The target is a copper chaperone from Bacteroidota.

Target sequence: MTHTNVLVFKTSVASQHAVKELAPVLNRAAGSGNWNFALDDCDRILRIKSTEVPAELAIFILNESGFDCIELED

Starting nanobody binder, with both chains numbered sequentially: QVQLQESGGGLVQAGGSLRVSCAASGRTSDIVIVAWFRQAPGKEREFLAAMANNGSKAYGDSVRGRFTISRDYAKNSVDLQLDGLRPEDTAVYYCAALVADEPGSPSPPSFYWGQGTQVTVSS

Every structure and binding outcome here is predicted, not measured.

## Variant 1: S105I

Problem: Binder S105, in CDR3, has no steady contact with the target. A colleague expects S105I to bind more poorly than the starting design. Is that true?

Solution: No, predicted binding is comparable. I105 finds no steady partner either, and binder D101 stops packing on target N27. A hydrophobic side chain probably offers little with nothing to cover. The starting sequence remains the working design.

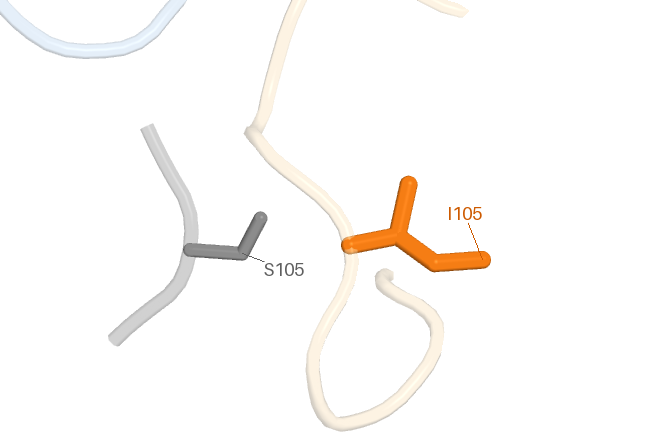
S105I, with the old binder laid onto the new pose and no target residue near enough to draw (close-ups show old side chains gray, new ones orange and target residues blue). Dashes in these pictures mark polar contacts in a single prediction; the text follows the consensus of the predictions, so the two can differ.

## Variant 2: S56G, A100L, S107P

Problem: Binder S56, in CDR2, hydrogen-bonds to target E64. In CDR3, A100 grazes target R28, and S107 grazes target R28 and S32. Do S56G, A100L and S107P damage the interface?

Solution: No, they are predicted to benefit binding, and all three enter the working design. G56 gives up the hydrogen bond and P107 only brushes R28, but L100 packs on target P24 and V25. Salt bridges join binder R45 to target E52 and binder D101 to R28. Leucine covering a nonpolar patch of helix is a plausible cause, though no swap is tested alone.

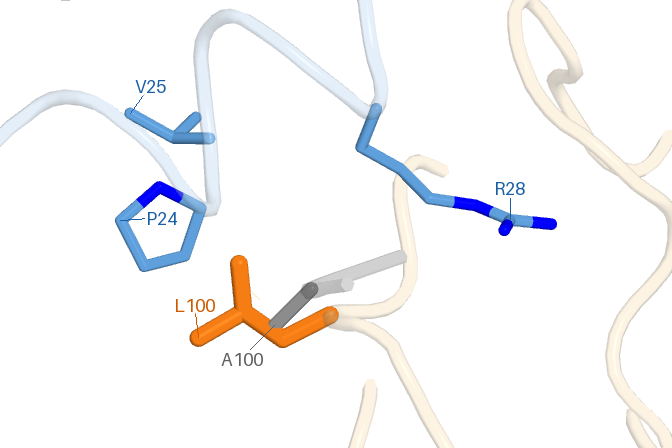
A100L with target P24, V25 and R28.

## Variant 3: S110E

Problem: Binder S110, in CDR3, shares a backbone-to-backbone hydrogen bond with target R28. Is S110E bad news for binding?

Solution: No, the predicted news is neutral, and the swap is not kept. E110 still bonds to R28 through its backbone, which may explain the tolerance. Its negative charge lies near target E52 and the salt bridge from binder R45 disappears, at no evident cost.

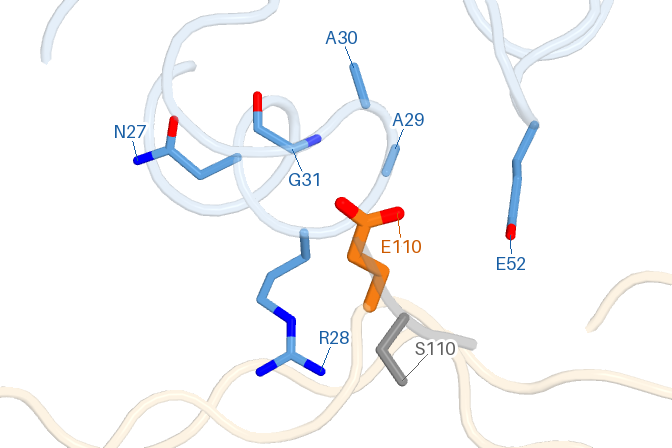
S110E with target N27, R28, A29, A30, G31 and E52.

## Variant 4: Y59F, P108G, S110P

Problem: Binder Y59, in CDR2, has no steady target contact. In CDR3, P108 packs on target R28 and S110 bonds to its backbone. Describe how the Y59F, P108G, S110P variant binds compared with the working design.

Solution: It is predicted to bind more weakly and is dropped. F59 has no steady partner, G108 only skims R28, and P110 packs on target A29 and E52 without the backbone bond. Binder R45 also loses its salt bridge. Proline has no amide hydrogen to donate and glycine loosens a loop, so either could contribute.

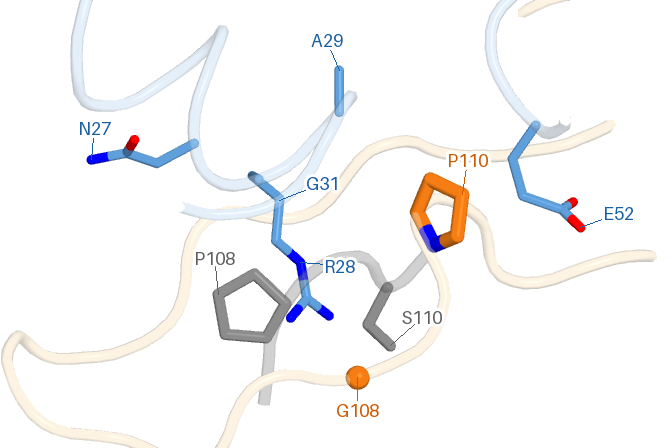
S110P and P108G with target N27, R28, A29, G31 and E52.

## Variant 5: I33T, S105G, P108V

Problem: Binder I33, in CDR1, packs on target F60. Binder S105 has no steady partner, and P108 rests on target R28. A colleague expects I33T, S105G and P108V to weaken binding. Do you agree?

Solution: The prediction backs your colleague by a wide margin, and the swaps are rejected. No reliable pose emerges, so new contacts cannot be read. Threonine may be too small and polar to cover F60, but the loop swaps could share the blame.

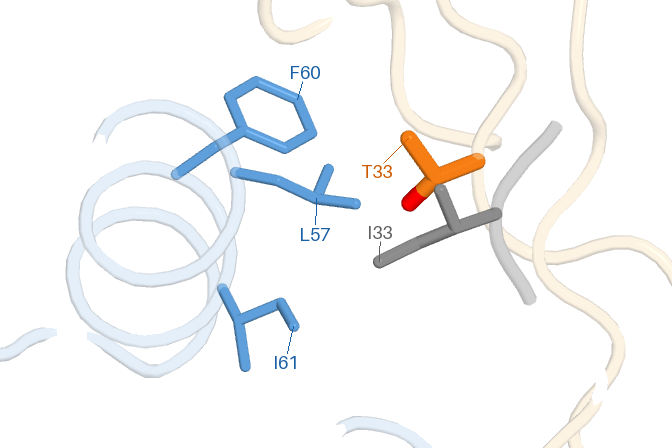
I33T with target L57, F60 and I61.

## Variant 6: P106V

Problem: Binder P106, in CDR3, makes no lasting target contact. Can you tell whether P106V harms the interface?

Solution: Predicted binding holds, and the working design is unchanged. V106 also lacks a steady partner, while binder L100 adds packing on target R28. The loop apparently does not depend on proline's rigidity here.

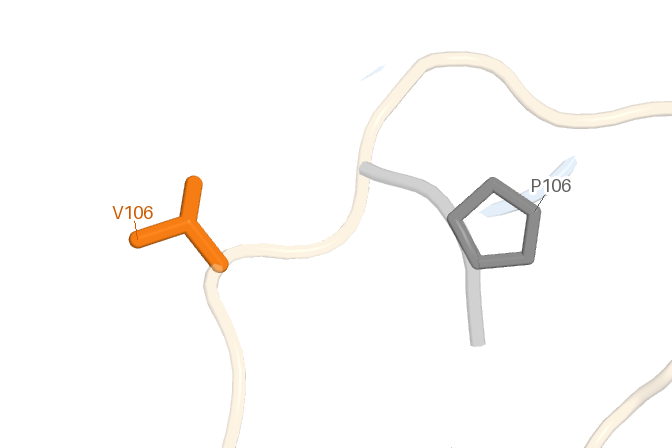
P106V, with the old binder laid onto the new pose and no target residue near enough to draw.

## Variant 7: L98F, S110P, F111M

Problem: In CDR3, binder L98 packs on target R28 and A29, S110 bonds to the R28 backbone, and F111 packs on target L57. Do L98F, S110P and F111M spell trouble?

Solution: Yes, predicted binding suffers, and none is kept. The model finds no trustworthy pose. Phenylalanine may crowd position 98, and proline again removes the amide hydrogen at 110, but the three effects cannot be separated.

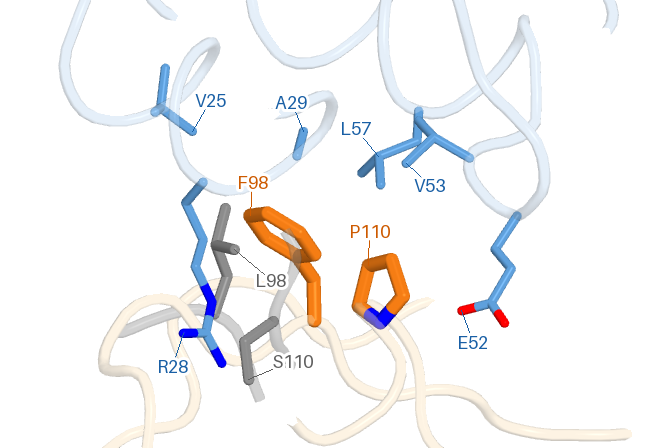
L98F and S110P with target V25, R28, A29, E52, V53 and L57.

## Variant 8: L98I

Problem: Binder L98 sits against R28 and A29 on a target helix. Describe how the L98I variant binds relative to the working design.

Solution: It is predicted to bind more tightly and becomes the working design. I98 lightly touches target V25, R28, A29, L57 and I61. Binder D101 gains a backbone hydrogen bond to R28, while binder R45 loses its salt bridge. Isoleucine branches closer to the backbone, which may settle CDR3 against the helix, though its own light contacts do not explain the gain.

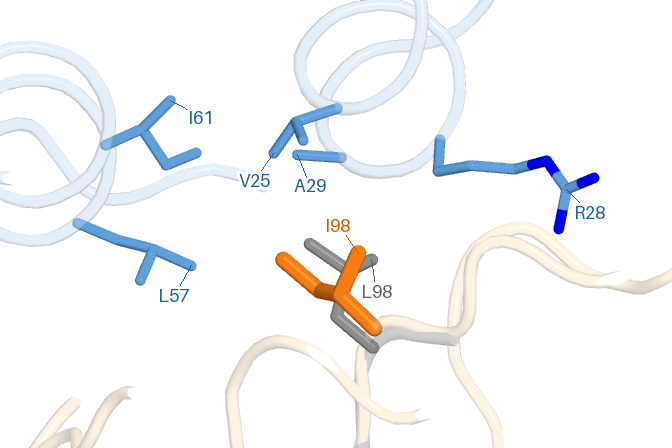
L98I with target V25, R28, A29, L57 and I61.

## Variant 9: D101Y

Problem: Binder D101, in CDR3, holds target R28 through a salt bridge and a backbone hydrogen bond. Is a colleague right to expect poorer binding from D101Y?

Solution: Yes, according to the prediction, so D101 stays. Y101 makes no steady contact, and binder V99 also loses its backbone bond to R28. A bulky, neutral ring cannot pair with arginine as a carboxylate does, and it seems to disturb the neighboring backbone too.

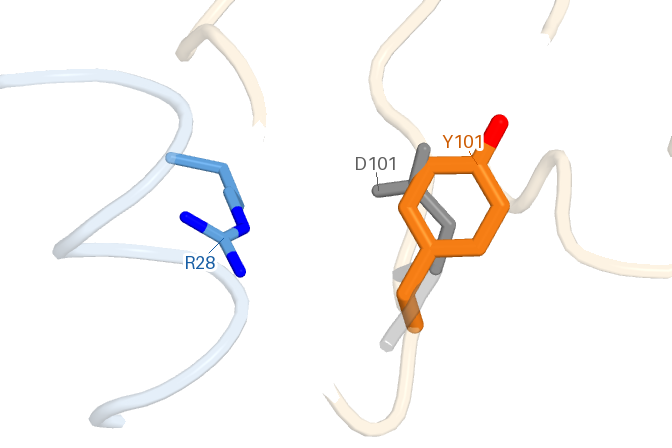
D101Y with target R28.

## Variant 10: F111L

Problem: Binder F111, late in CDR3, packs on target L57. Does F111L damage the interface?

Solution: No, binding is predicted to hold, though the swap is not adopted. L111 packs on target A29 and makes a backbone hydrogen bond to target E52. Binder D101 loses its backbone bond to R28, while binder D61 no longer sits near the like-charged target E56. These changes may cancel out, and an aromatic ring appears dispensable.

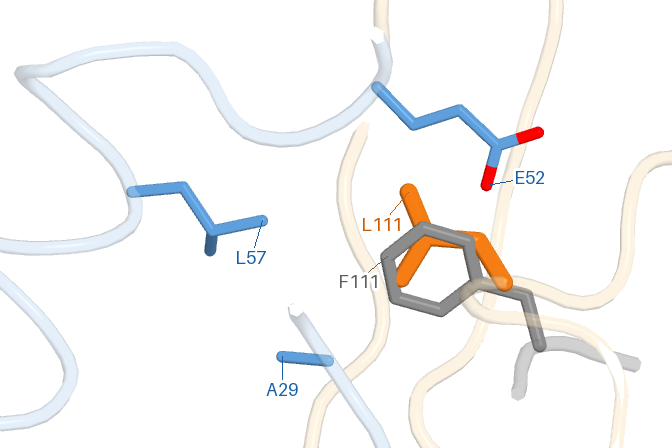
F111L with target A29, E52 and L57.

## Variant 11: A50L, K57Y, P108W

Problem: In CDR2, binder A50 packs on target F60 and K57 brushes it. Binder P108 lies against target R28. Are A50L, K57Y and P108W bad news?

Solution: Yes, predicted binding falls sharply, and the variant is discarded. No dependable pose is found. All three swaps add bulk, and leucine may fill the space that F60 needs, but no single culprit is established.

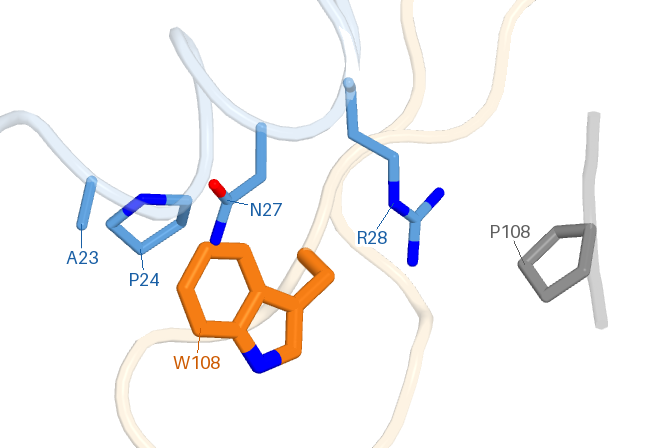
P108W, with the variant laid onto the earlier design's pose, beside target A23, P24, N27 and R28.

## Variant 12: A52L

Problem: Binder A52, in CDR2, packs on target F60 and E64. How does the A52L variant compare with the working design?

Solution: It is predicted to bind far more weakly, so A52 stays. This swap alone leaves the model without a convincing pose. Alanine's methyl group probably fits snugly against the target helix, leaving no room for leucine.

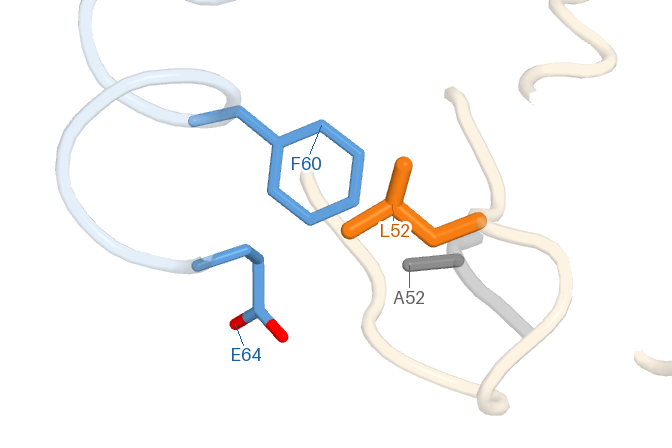
A52L with target F60 and E64.

## Variant 13: N54S

Problem: Binder N54, in CDR2, hydrogen-bonds to target E64. A colleague suspects that N54S binds more poorly. What is your opinion?

Solution: It is predicted to bind more strongly, and S54 joins the working design. Serine keeps the hydrogen bond to E64. A shorter donor may meet the carboxylate more comfortably, but the contacts do not reveal why it does better.

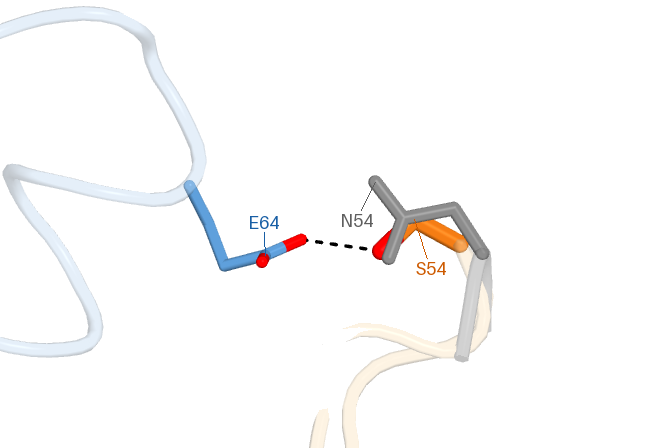
N54S with target E64.

## Variant 14: P108R, S110L, F111L

Problem: Binder P108 packs on target R28, S110 bonds to the R28 backbone, and F111 packs on target E52 and L57. Would P108R, S110L and F111L hurt the interface?

Solution: No, predicted binding is about level, and the working design stands. R108 grazes target N27 and G31, L110 bonds to R28 backbone to backbone, and L111 packs on target A29. Binder D101 loses its salt bridge, but binder E102 and S105 gain hydrogen bonds to R28 and N27, respectively. The loop seems to trade one set of contacts for an equivalent one.

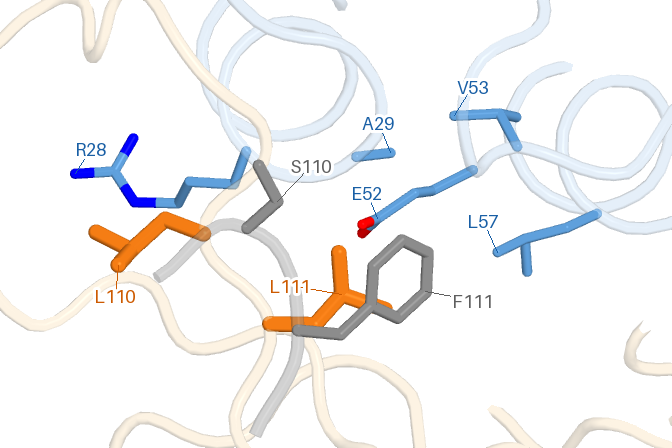
F111L and S110L with target R28, A29, E52, V53 and L57.

## Variant 15: F111I

Problem: Binder F111 lies against target E52 and L57. Is F111I bad news for binding?

Solution: Yes, predicted binding drops, and F111 is retained. I111 packs on target A29 instead, and binder D101 takes over from P108 in packing on target R28. Leucine makes a similar move to A29 without penalty, so isoleucine's branching next to the backbone may be the difficulty.

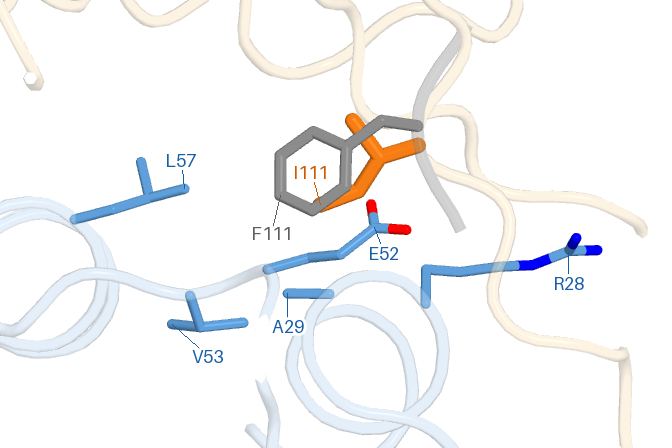
F111I with target R28, A29, E52, V53 and L57.

## Variant 16: S105N, P106L, P108R

Problem: Binder S105 and P106 have no steady partners, while P108 packs on target R28. Describe the binding of the S105N, P106L, P108R variant against that of the working design.

Solution: It is predicted to bind more tightly, and all three swaps carry forward. N105 and R108 lightly touch the target around N27 and S32. The backbones of binder L106 and P107 hydrogen-bond to target S32 and N34, respectively, although binder D101 loses its salt bridge. Removing two prolines may let CDR3 lie along this target loop, but the credit belongs to the set.

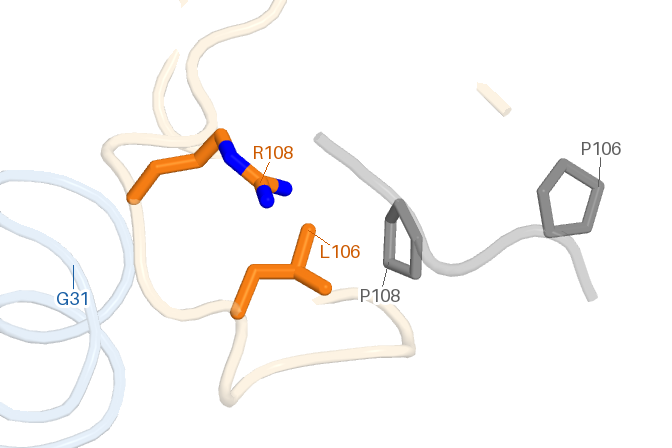
P108R and P106L, with the old binder laid onto the new pose, beside target G31.

## Variant 17: F111V

Problem: Binder F111 now packs on target A29 and L57. Is it true, as a colleague thinks, that F111V binds more poorly?

Solution: Yes, predicted binding is far weaker, and the swap is rejected. V111 only skims target R28 and A29. Binder D101 regains its salt bridge to R28 but loses its backbone bond. Valine branches like isoleucine and is smaller still, so it probably leaves this hydrophobic site underfilled.

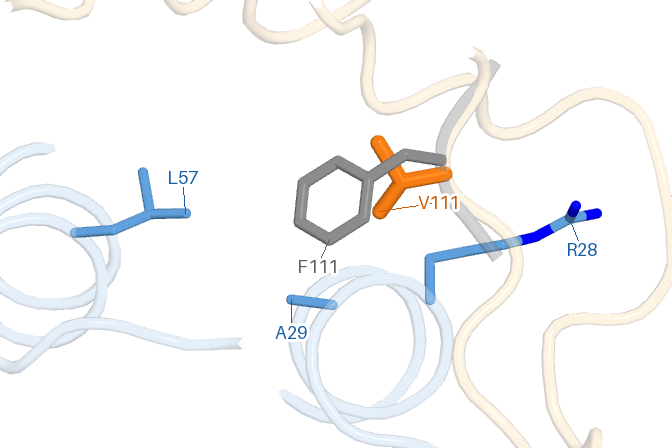
F111V with target R28, A29 and L57.

## The final design

The best design overall is variant 16, which carries N54S, S56G, L98I, A100L, S105N, P106L, S107P and P108R. It is predicted to bind far better than the start, with a confidently modelled interface.

Final sequence: QVQLQESGGGLVQAGGSLRVSCAASGRTSDIVIVAWFRQAPGKEREFLAAMANSGGKAYGDSVRGRFTISRDYAKNSVDLQLDGLRPEDTAVYYCAAIVLDEPGNLPRPSFYWGQGTQVTVSS

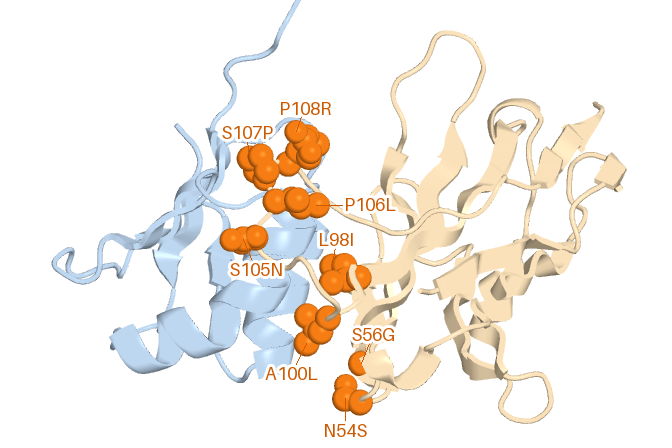
The final complex, with the target pale blue, the binder pale orange and side chains that differ from the start as orange spheres.

## What this target wants

Around target F60 and E64, the predictions favor a close fit: binder I33, A50, A52 and A58 pack on F60, and the short S54 hydrogen-bonds to E64. Framework residues F37 and F47 cover target P54.

At the target helix bearing R28, they favor aliphatic side chains at binder 98 and 100, aspartate over tyrosine at 101, and backbone hydrogen bonds from 99, 101 and 110. Binder 106 and 107 extend the backbone bonding to target S32 and N34. Position 111, near target A29 and L57, suits phenylalanine or leucine. Individual salt bridges appear expendable.

The predictions argue against bulk at binder 52, tyrosine at 101, and isoleucine or valine at 111. Proline at 110, bulk at 50 and a polar residue at 33 are also suspect, although each is seen only alongside other swaps.